# Fitting a nanobody to a helical face of a DUF327 protein

A surface that mixes oily and charged side chains poses two chemical problems: a binder must cover the nonpolar groups closely, yet leave the charges with either water or a partner. This helical face of a clostridial DUF327 domain-containing protein was such a surface, with leucines and aromatic rings lying among lysines and carboxylates.

Target sequence: MEIQRINSNTPVKRDKPSIGEKKSFAQSFSFAKEKKNDEQLKRMLDDIKKKGNRLAITKCYADVKSYKNMIKEYLESVLSYMYDVKKDISFWQTQYFITVDVIDNKLEELTQALLENQGENIDIASTIDEISGLIVDIYK

Starting nanobody: EVQLVESGGGVVQPGGSLRLSCVASRIDFSKKSMAWYRQTPGNQRDWLATILKDGNKFYADSVKGRFTVSRDNAKNTVYLQMNSLRPEDTALYYCRDFWSDYWGQGTLVTVSS

Computed backbone of the complex, before any changes:
């Protein structure tokens, strides 16, 4: 992991980022990989759960779209985090992508139901509960 | 809206190589994670590879070691380098923003045995 050392010569960090956020550069240099830590992942998960609860009430496409985007960012962050902190994630990775596929299908069901004003065709609250359980199971 | 155009498919002999390209437009490509899938008639699409916006790469076991995903953000393009192709790799290949609603038309790869 990591990060640098070291420095016999350096270009060790050839950062050159796009500007993005002003990075705190006194420090480590995983710039191209702005990693989430465990605390940040838990906060993202809480935000997803809040959005899911709201979507179950509002049942509108804008909330489905926001919900999907929050889930995407979380799933990407979890995958990147596990890749970086674990030596061998091959068993976890297999389950991860299977579960992501199930989540993707359920999000598509929600999206189609709301785009076509057919929210009565599926149980939106139950589908959101299923998605929430799957997301929690990916990263324990 | 968002458009994804796959190319580079064709007919190749077993053991051969192909490089697929997918050009994306009307998205902020540098902020998107991209993935490759394939589909044979009558089956679900199978996930093959993902490249995250931070550059991390992930592969399904069936293609690990033979396929390499890469991206060029300046060209809004994601690539799939396919080596050591087998007849079982014959399929329609799709790219996707990993979790978006948008799919391309696909590009056909045929590995003749």

All structures and binding effects here came from computation, not from experiment. Residues are numbered sequentially along each chain, without an antibody numbering scheme. Every mutation was made in the nanobody, and each mutant was compared with its template, the best design up to that point.

## L52M and R96Y

Predicted affinity was far lower with L52M and R96Y. In the template, Leu52 in CDR2 lay against the target's Glu76, Leu79 and Ser80, while Arg96 in CDR3 formed a salt bridge with target Asp104. The mutant could not be placed reliably, perhaps because tyrosine cannot replace that positive charge.

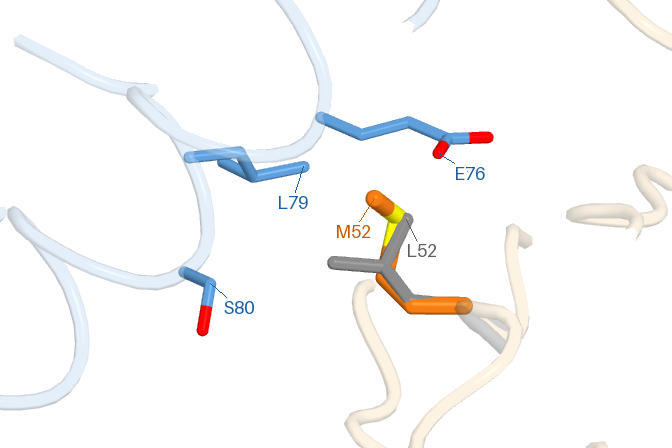
L52M overlaid on the template's pose near target Glu76, Leu79 and Ser80, with the old side chain gray, the new one orange and target residues blue. Here and below, any dashes link polar atoms that lie close in one sampled model; the text follows the consensus of the predictions, so the two can differ.

## Y59L and W99L

The Y59L/W99L mutant ranked far better and became the template. Position 59 in CDR2 kept its hydrogen bond to target Gln93, which used the backbone and so needed no tyrosine. In CDR3, Leu99 retained tryptophan's contacts with target Lys72, Leu75 and Val100, but exchanged Glu76 for Asp104. The smaller side chain may have fitted more easily, although the two mutations shared the credit.

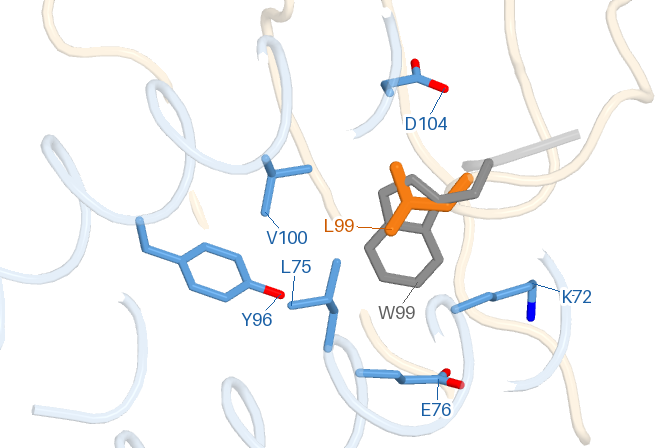
W99L among target Lys72, Leu75, Glu76, Val100 and Asp104.

## K53N and F98Q

Together, K53N and F98Q ranked far worse. The nanobody's Lys53 had only grazed target Glu76, and asparagine made no lasting contact. Phe98 in CDR3 had rested on that same glutamate; in a shifted pose, Gln98 met target Phe97 and Val100 and made a backbone hydrogen bond to Lys72. A polar amide was probably a poor cover for those nonpolar groups.

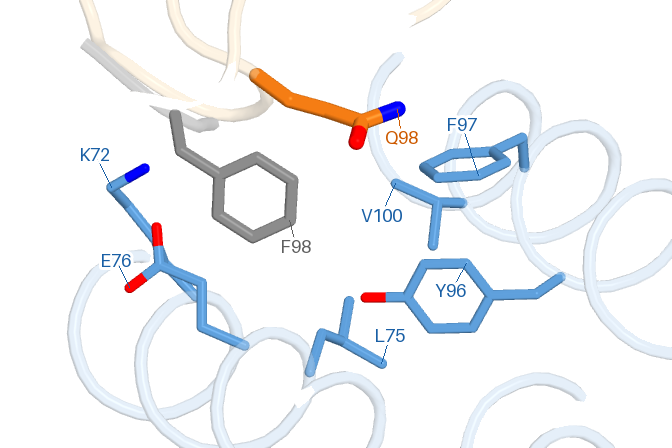
F98Q with target Lys72, Glu76, Phe97 and Val100.

## L52N and L99W

Combining L52N with L99W lowered predicted affinity. Asn52 gave up leucine's packing on target Leu79 and Ser80. The restored Trp99 lost touch with target Asp104 but added hydrogen bonds to Lys72 and Glu76. Such bonds need not be a net gain, since polar groups shed water to form them.

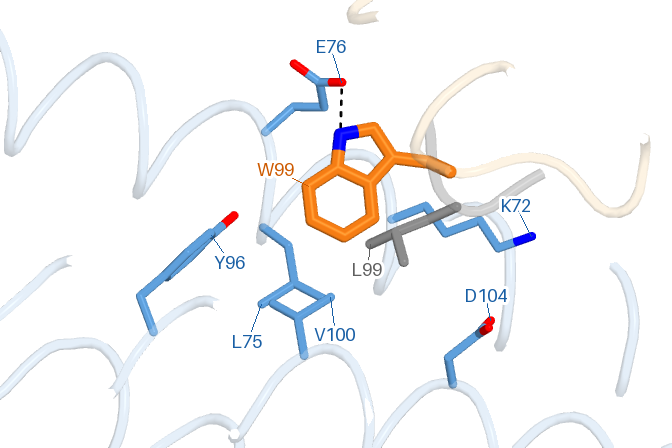
L99W beside target Lys72, Glu76 and Asp104.

## R96N and S100T

R96N with S100T gave a much lower predicted affinity. Short, neutral Asn96 lost the salt bridge to target Asp104. Nearby in CDR3, Ser100 had brushed target Lys72, and threonine merely brushed Lys68 and Asp104. A new salt bridge from the nanobody's Lys53 to target Glu73 evidently did not compensate.

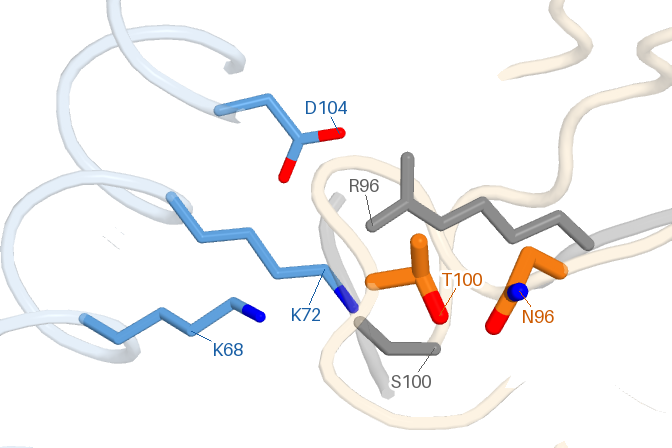
R96N and S100T near target Lys68, Lys72 and Asp104.

## L52F and F98Y

The mutant carrying L52F and F98Y ranked worse. Phe52 kept target Leu79 but traded Ser80 for Glu76. Tyr98 left Glu76 for target Phe97 and made a backbone hydrogen bond to Lys72. The nanobody's Ser33 also lost its hydrogen bond to Glu76, suggesting that the larger side chains disturbed their neighbours.

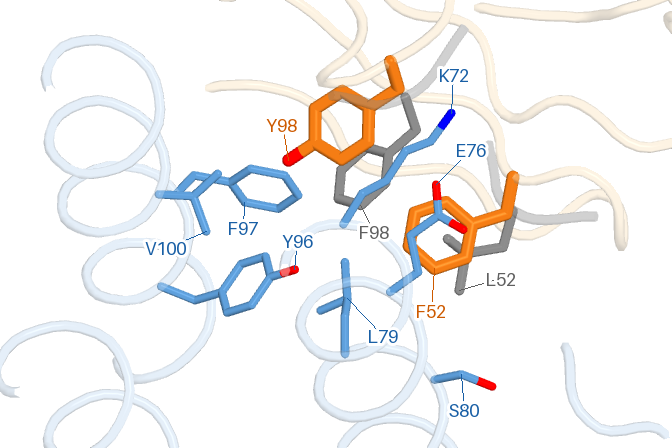
L52F and F98Y around target Lys72, Glu76, Leu79 and Phe97.

## L52N and N56E

Predicted affinity rose with L52N and N56E, making this the new template. Asn52 only skimmed target Ser80, where leucine had packed on it and Leu79. Glu56, also in CDR2, stayed against target Tyr83 but approached the like charge of Asp84. These contacts did not readily explain the gain, though the nanobody's Phe98 now reached target Val100. Because L52N was compatible with an improvement, Trp99 became the likelier liability in the earlier pairing.

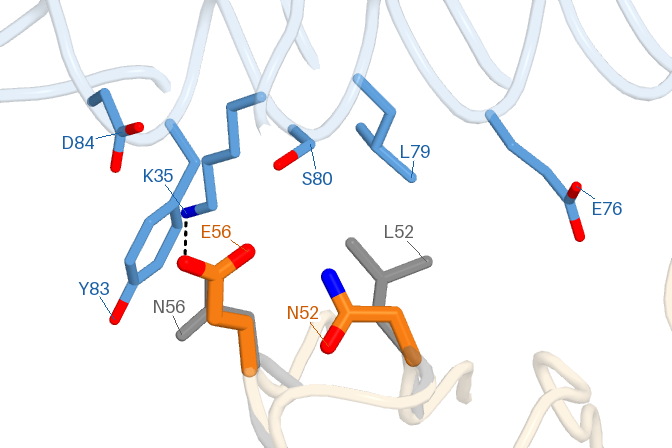
L52N and N56E near target Lys35, Ser80, Tyr83 and Asp84.

## N52L and F58V

N52L plus F58V ranked worse. Phe58 in CDR2 had spanned the target's Leu79, Tyr83, Ile89, Gln93 and Phe97, whereas valine reached just Gln93, Thr94 and Phe97. Leu52 moved onto target Tyr83 as the pose shifted, and the backbone bond from Leu59 to target Gln93 broke. Valine was probably too small for this broad hydrophobic patch.

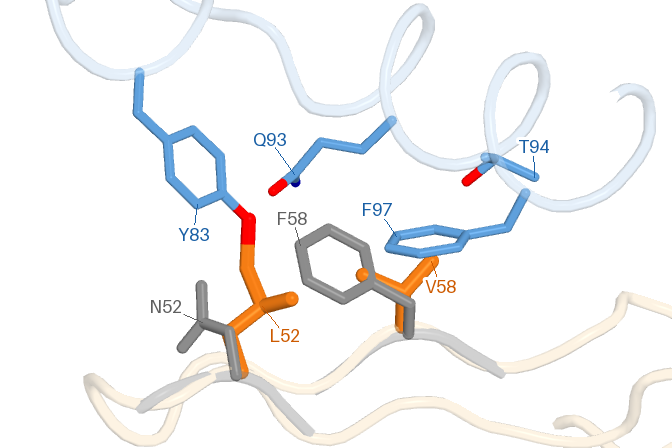
F58V and N52L near target Tyr83, Gln93, Thr94 and Phe97, with the template overlaid on the new pose.

## F58Y and F98Y

With F58Y and F98Y, predicted affinity fell sharply. Tyr58 hydrogen-bonded to target Tyr83 and Gln93 but lost Leu79 and Ile89. Tyr98 left target Glu76, kept Val100, and reached Leu79, Tyr96 and Phe97, hydrogen-bonding to Tyr96. The pose shifted, suggesting that the added hydroxyls found partners at the expense of the original fit.

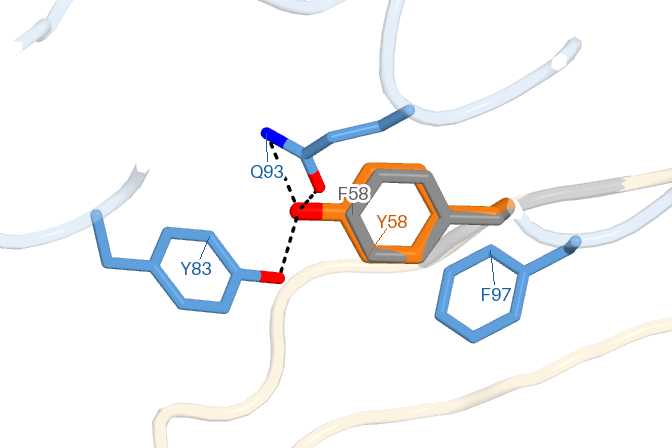
F58Y beside target Tyr83, Gln93 and Phe97, with the template overlaid on the new pose.

## D54K and L59Y

The D54K/L59Y mutant ranked worse. Asp54 in CDR2 had no stable partner in the template, while lysine gained a hydrogen bond to target Ser80 and a salt bridge to Asp84. Tyr59 kept the backbone bond to target Gln93. The nanobody's Lys32 came close to target Lys72, a possible repulsion, but the cause remained unclear.

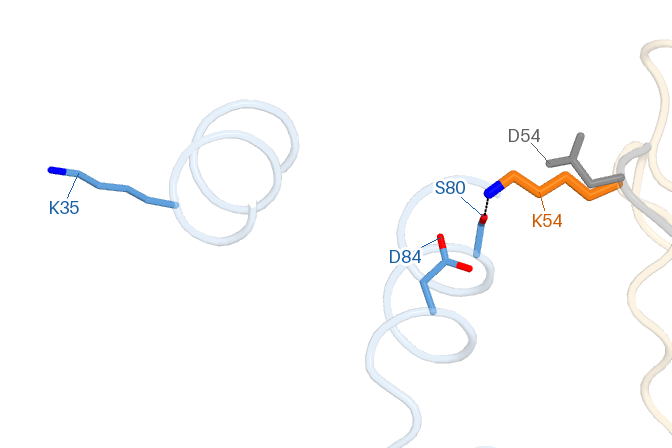
D54K near target Lys35, Ser80 and Asp84.

## L59I and R96I

Predicted affinity was far lower for L59I with R96I, and no dependable pose emerged. Isoleucine could in principle keep the backbone bond from position 59 to target Gln93. It could not replace Arg96's salt bridge to target Asp104, making that loss the stronger suspect.

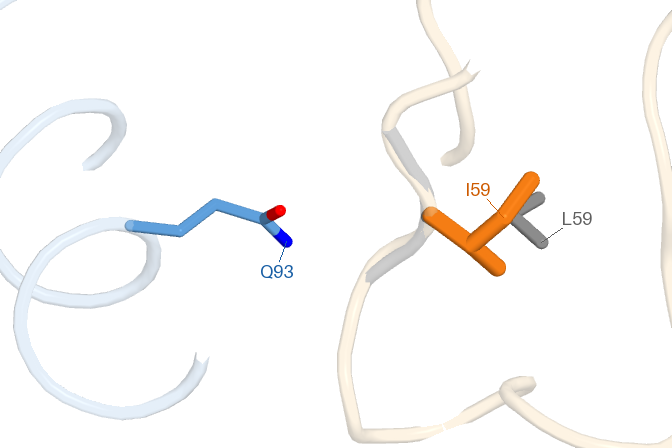
L59I near target Gln93, overlaid on the template's pose.

## K31E and S33M

Two CDR1 mutations, K31E and S33M, ranked better and were carried forward. Lys31 had lacked a steady partner, but glutamate formed a salt bridge with the target's Lys33. The nanobody's Met33 replaced serine's hydrogen bond to target Glu76 with packing on Glu76 and Leu79. Either charge pairing or added nonpolar cover may have helped, even as Leu99 lost contact with target Leu75.

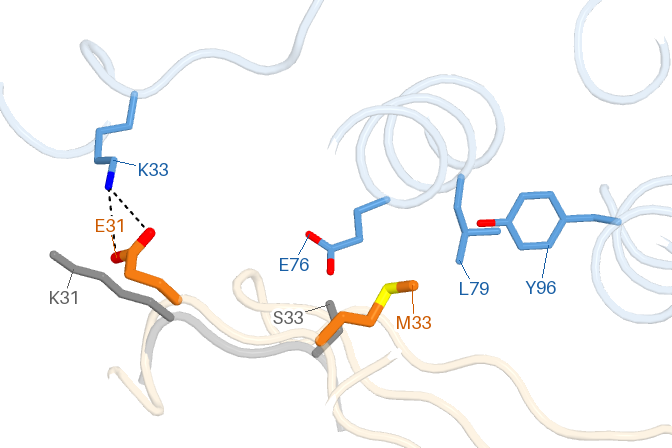
K31E and S33M with target Lys33, Glu76 and Leu79.

## F58W and R96Q

F58W and R96Q left predicted affinity much lower, with no trustworthy pose. Tryptophan may have been too bulky for Phe58's place among target Leu79, Tyr83, Ile89, Gln93 and Phe97. However, glutamine also removed the charge facing target Asp104, so the larger ring could not be judged alone.

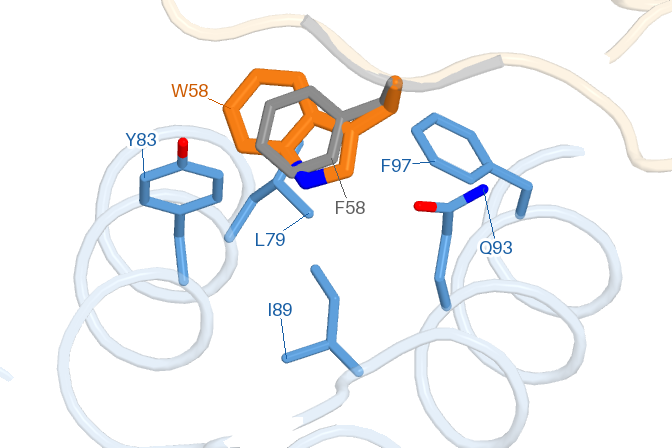
F58W overlaid on the template's pose among target Leu79, Tyr83, Ile89, Gln93 and Phe97.

## M33S and F58I

Pairing M33S with F58I ranked far worse, and the nanobody adopted a different pose. Ser33 lost methionine's contacts with target Glu76 and Leu79. Ile58, like valine before it, reached only target Gln93, Thr94 and Phe97. A branched aliphatic group apparently could not stand in for the flat ring.

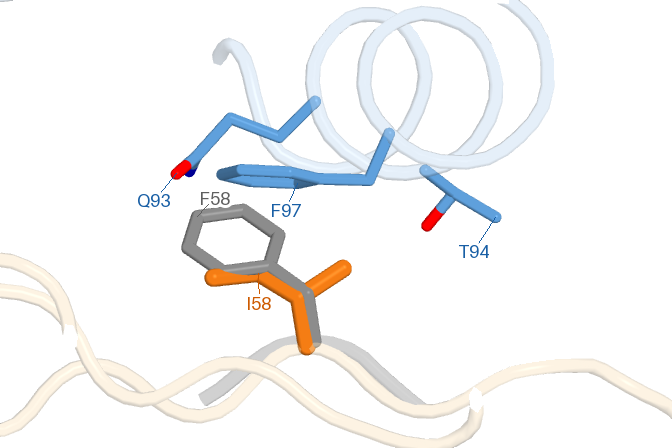
F58I near target Gln93, Thr94 and Phe97, with the template overlaid on the new pose.

## E56L and F98I

Predicted affinity dropped steeply with E56L and F98I. In this template, Glu56 formed a salt bridge with target Lys35; leucine kept only the packing on Tyr83. Ile98 retained a backbone bond to target Lys72 but lost the ring's contacts with Leu75, Glu76 and Val100. The pose shifted, plausibly because two supports had gone at once.

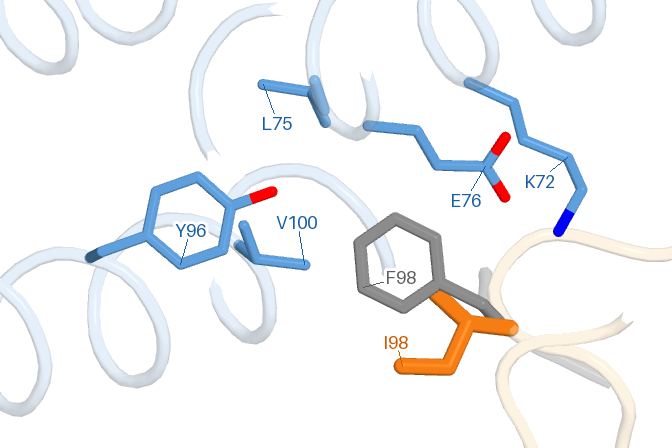
F98I among target Lys72, Leu75, Glu76 and Val100.

## M33K and R96N

The M33K/R96N mutant ranked far worse, and its placement was uncertain. Lysine put a charge where methionine had covered target Glu76 and Leu79, and asparagine removed the partner of target Asp104. Any attraction to Glu76 was apparently insufficient to offset these losses.

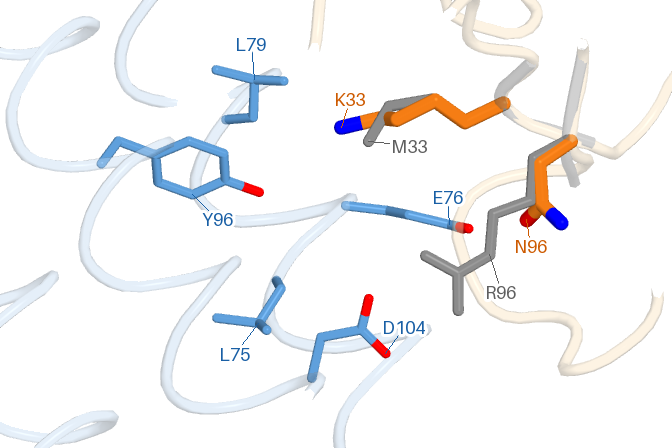
M33K and R96N overlaid on the template's pose near target Glu76, Leu79 and Asp104.

## The resulting nanobody

The best design carried K31E, S33M, L52N, N56E, Y59L and W99L. Its predicted affinity was far higher than the starting nanobody's, and its interface was modelled with confidence.

Final sequence: EVQLVESGGGVVQPGGSLRLSCVASRIDFSEKMMAWYRQTPGNQRDWLATINKDGEKFLADSVKGRFTVSRDNAKNTVYLQMNSLRPEDTALYYCRDFLSDYWGQGTLVTVSS

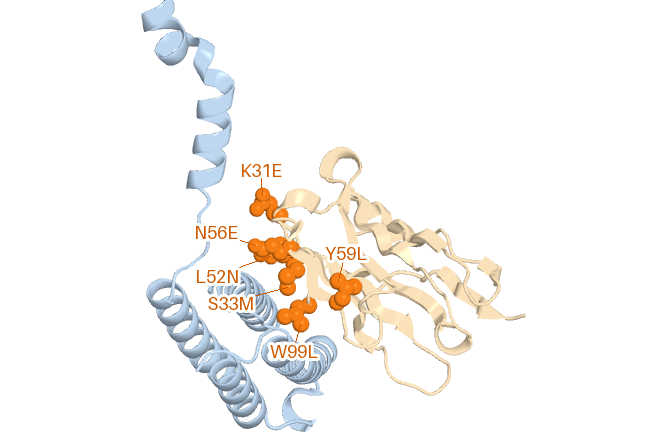
The final complex, with the target pale blue, the nanobody pale orange and the mutated side chains as orange spheres.

## What the predictions favored

The predictions favored a hydrophobic center with matched charges around it. The nanobody's Phe58 covered the target patch from Leu79 to Phe97, with Trp47 and Thr50 also resting on Phe97. Phe98 covered target Leu75 and Val100, and Met33 reached Leu79. Leucine appeared preferable to tryptophan at position 99, while position 59 contacted the target through its backbone.

Among the charges, the nanobody's Arg96 paired with target Asp104, and every mutant lacking it ranked far worse. Acidic side chains met the target's lysines: Glu31 paired with Lys33, Glu56 with Lys35, Asp97 with Lys72, and Asp101 with Lys68.

Mutations always came in pairs, so these preferences remained inferences. The predictions argued against neutralizing position 96, against replacing either Phe58 or Phe98 with smaller or more polar residues, and against trading a well-seated ring for extra hydrogen bonds.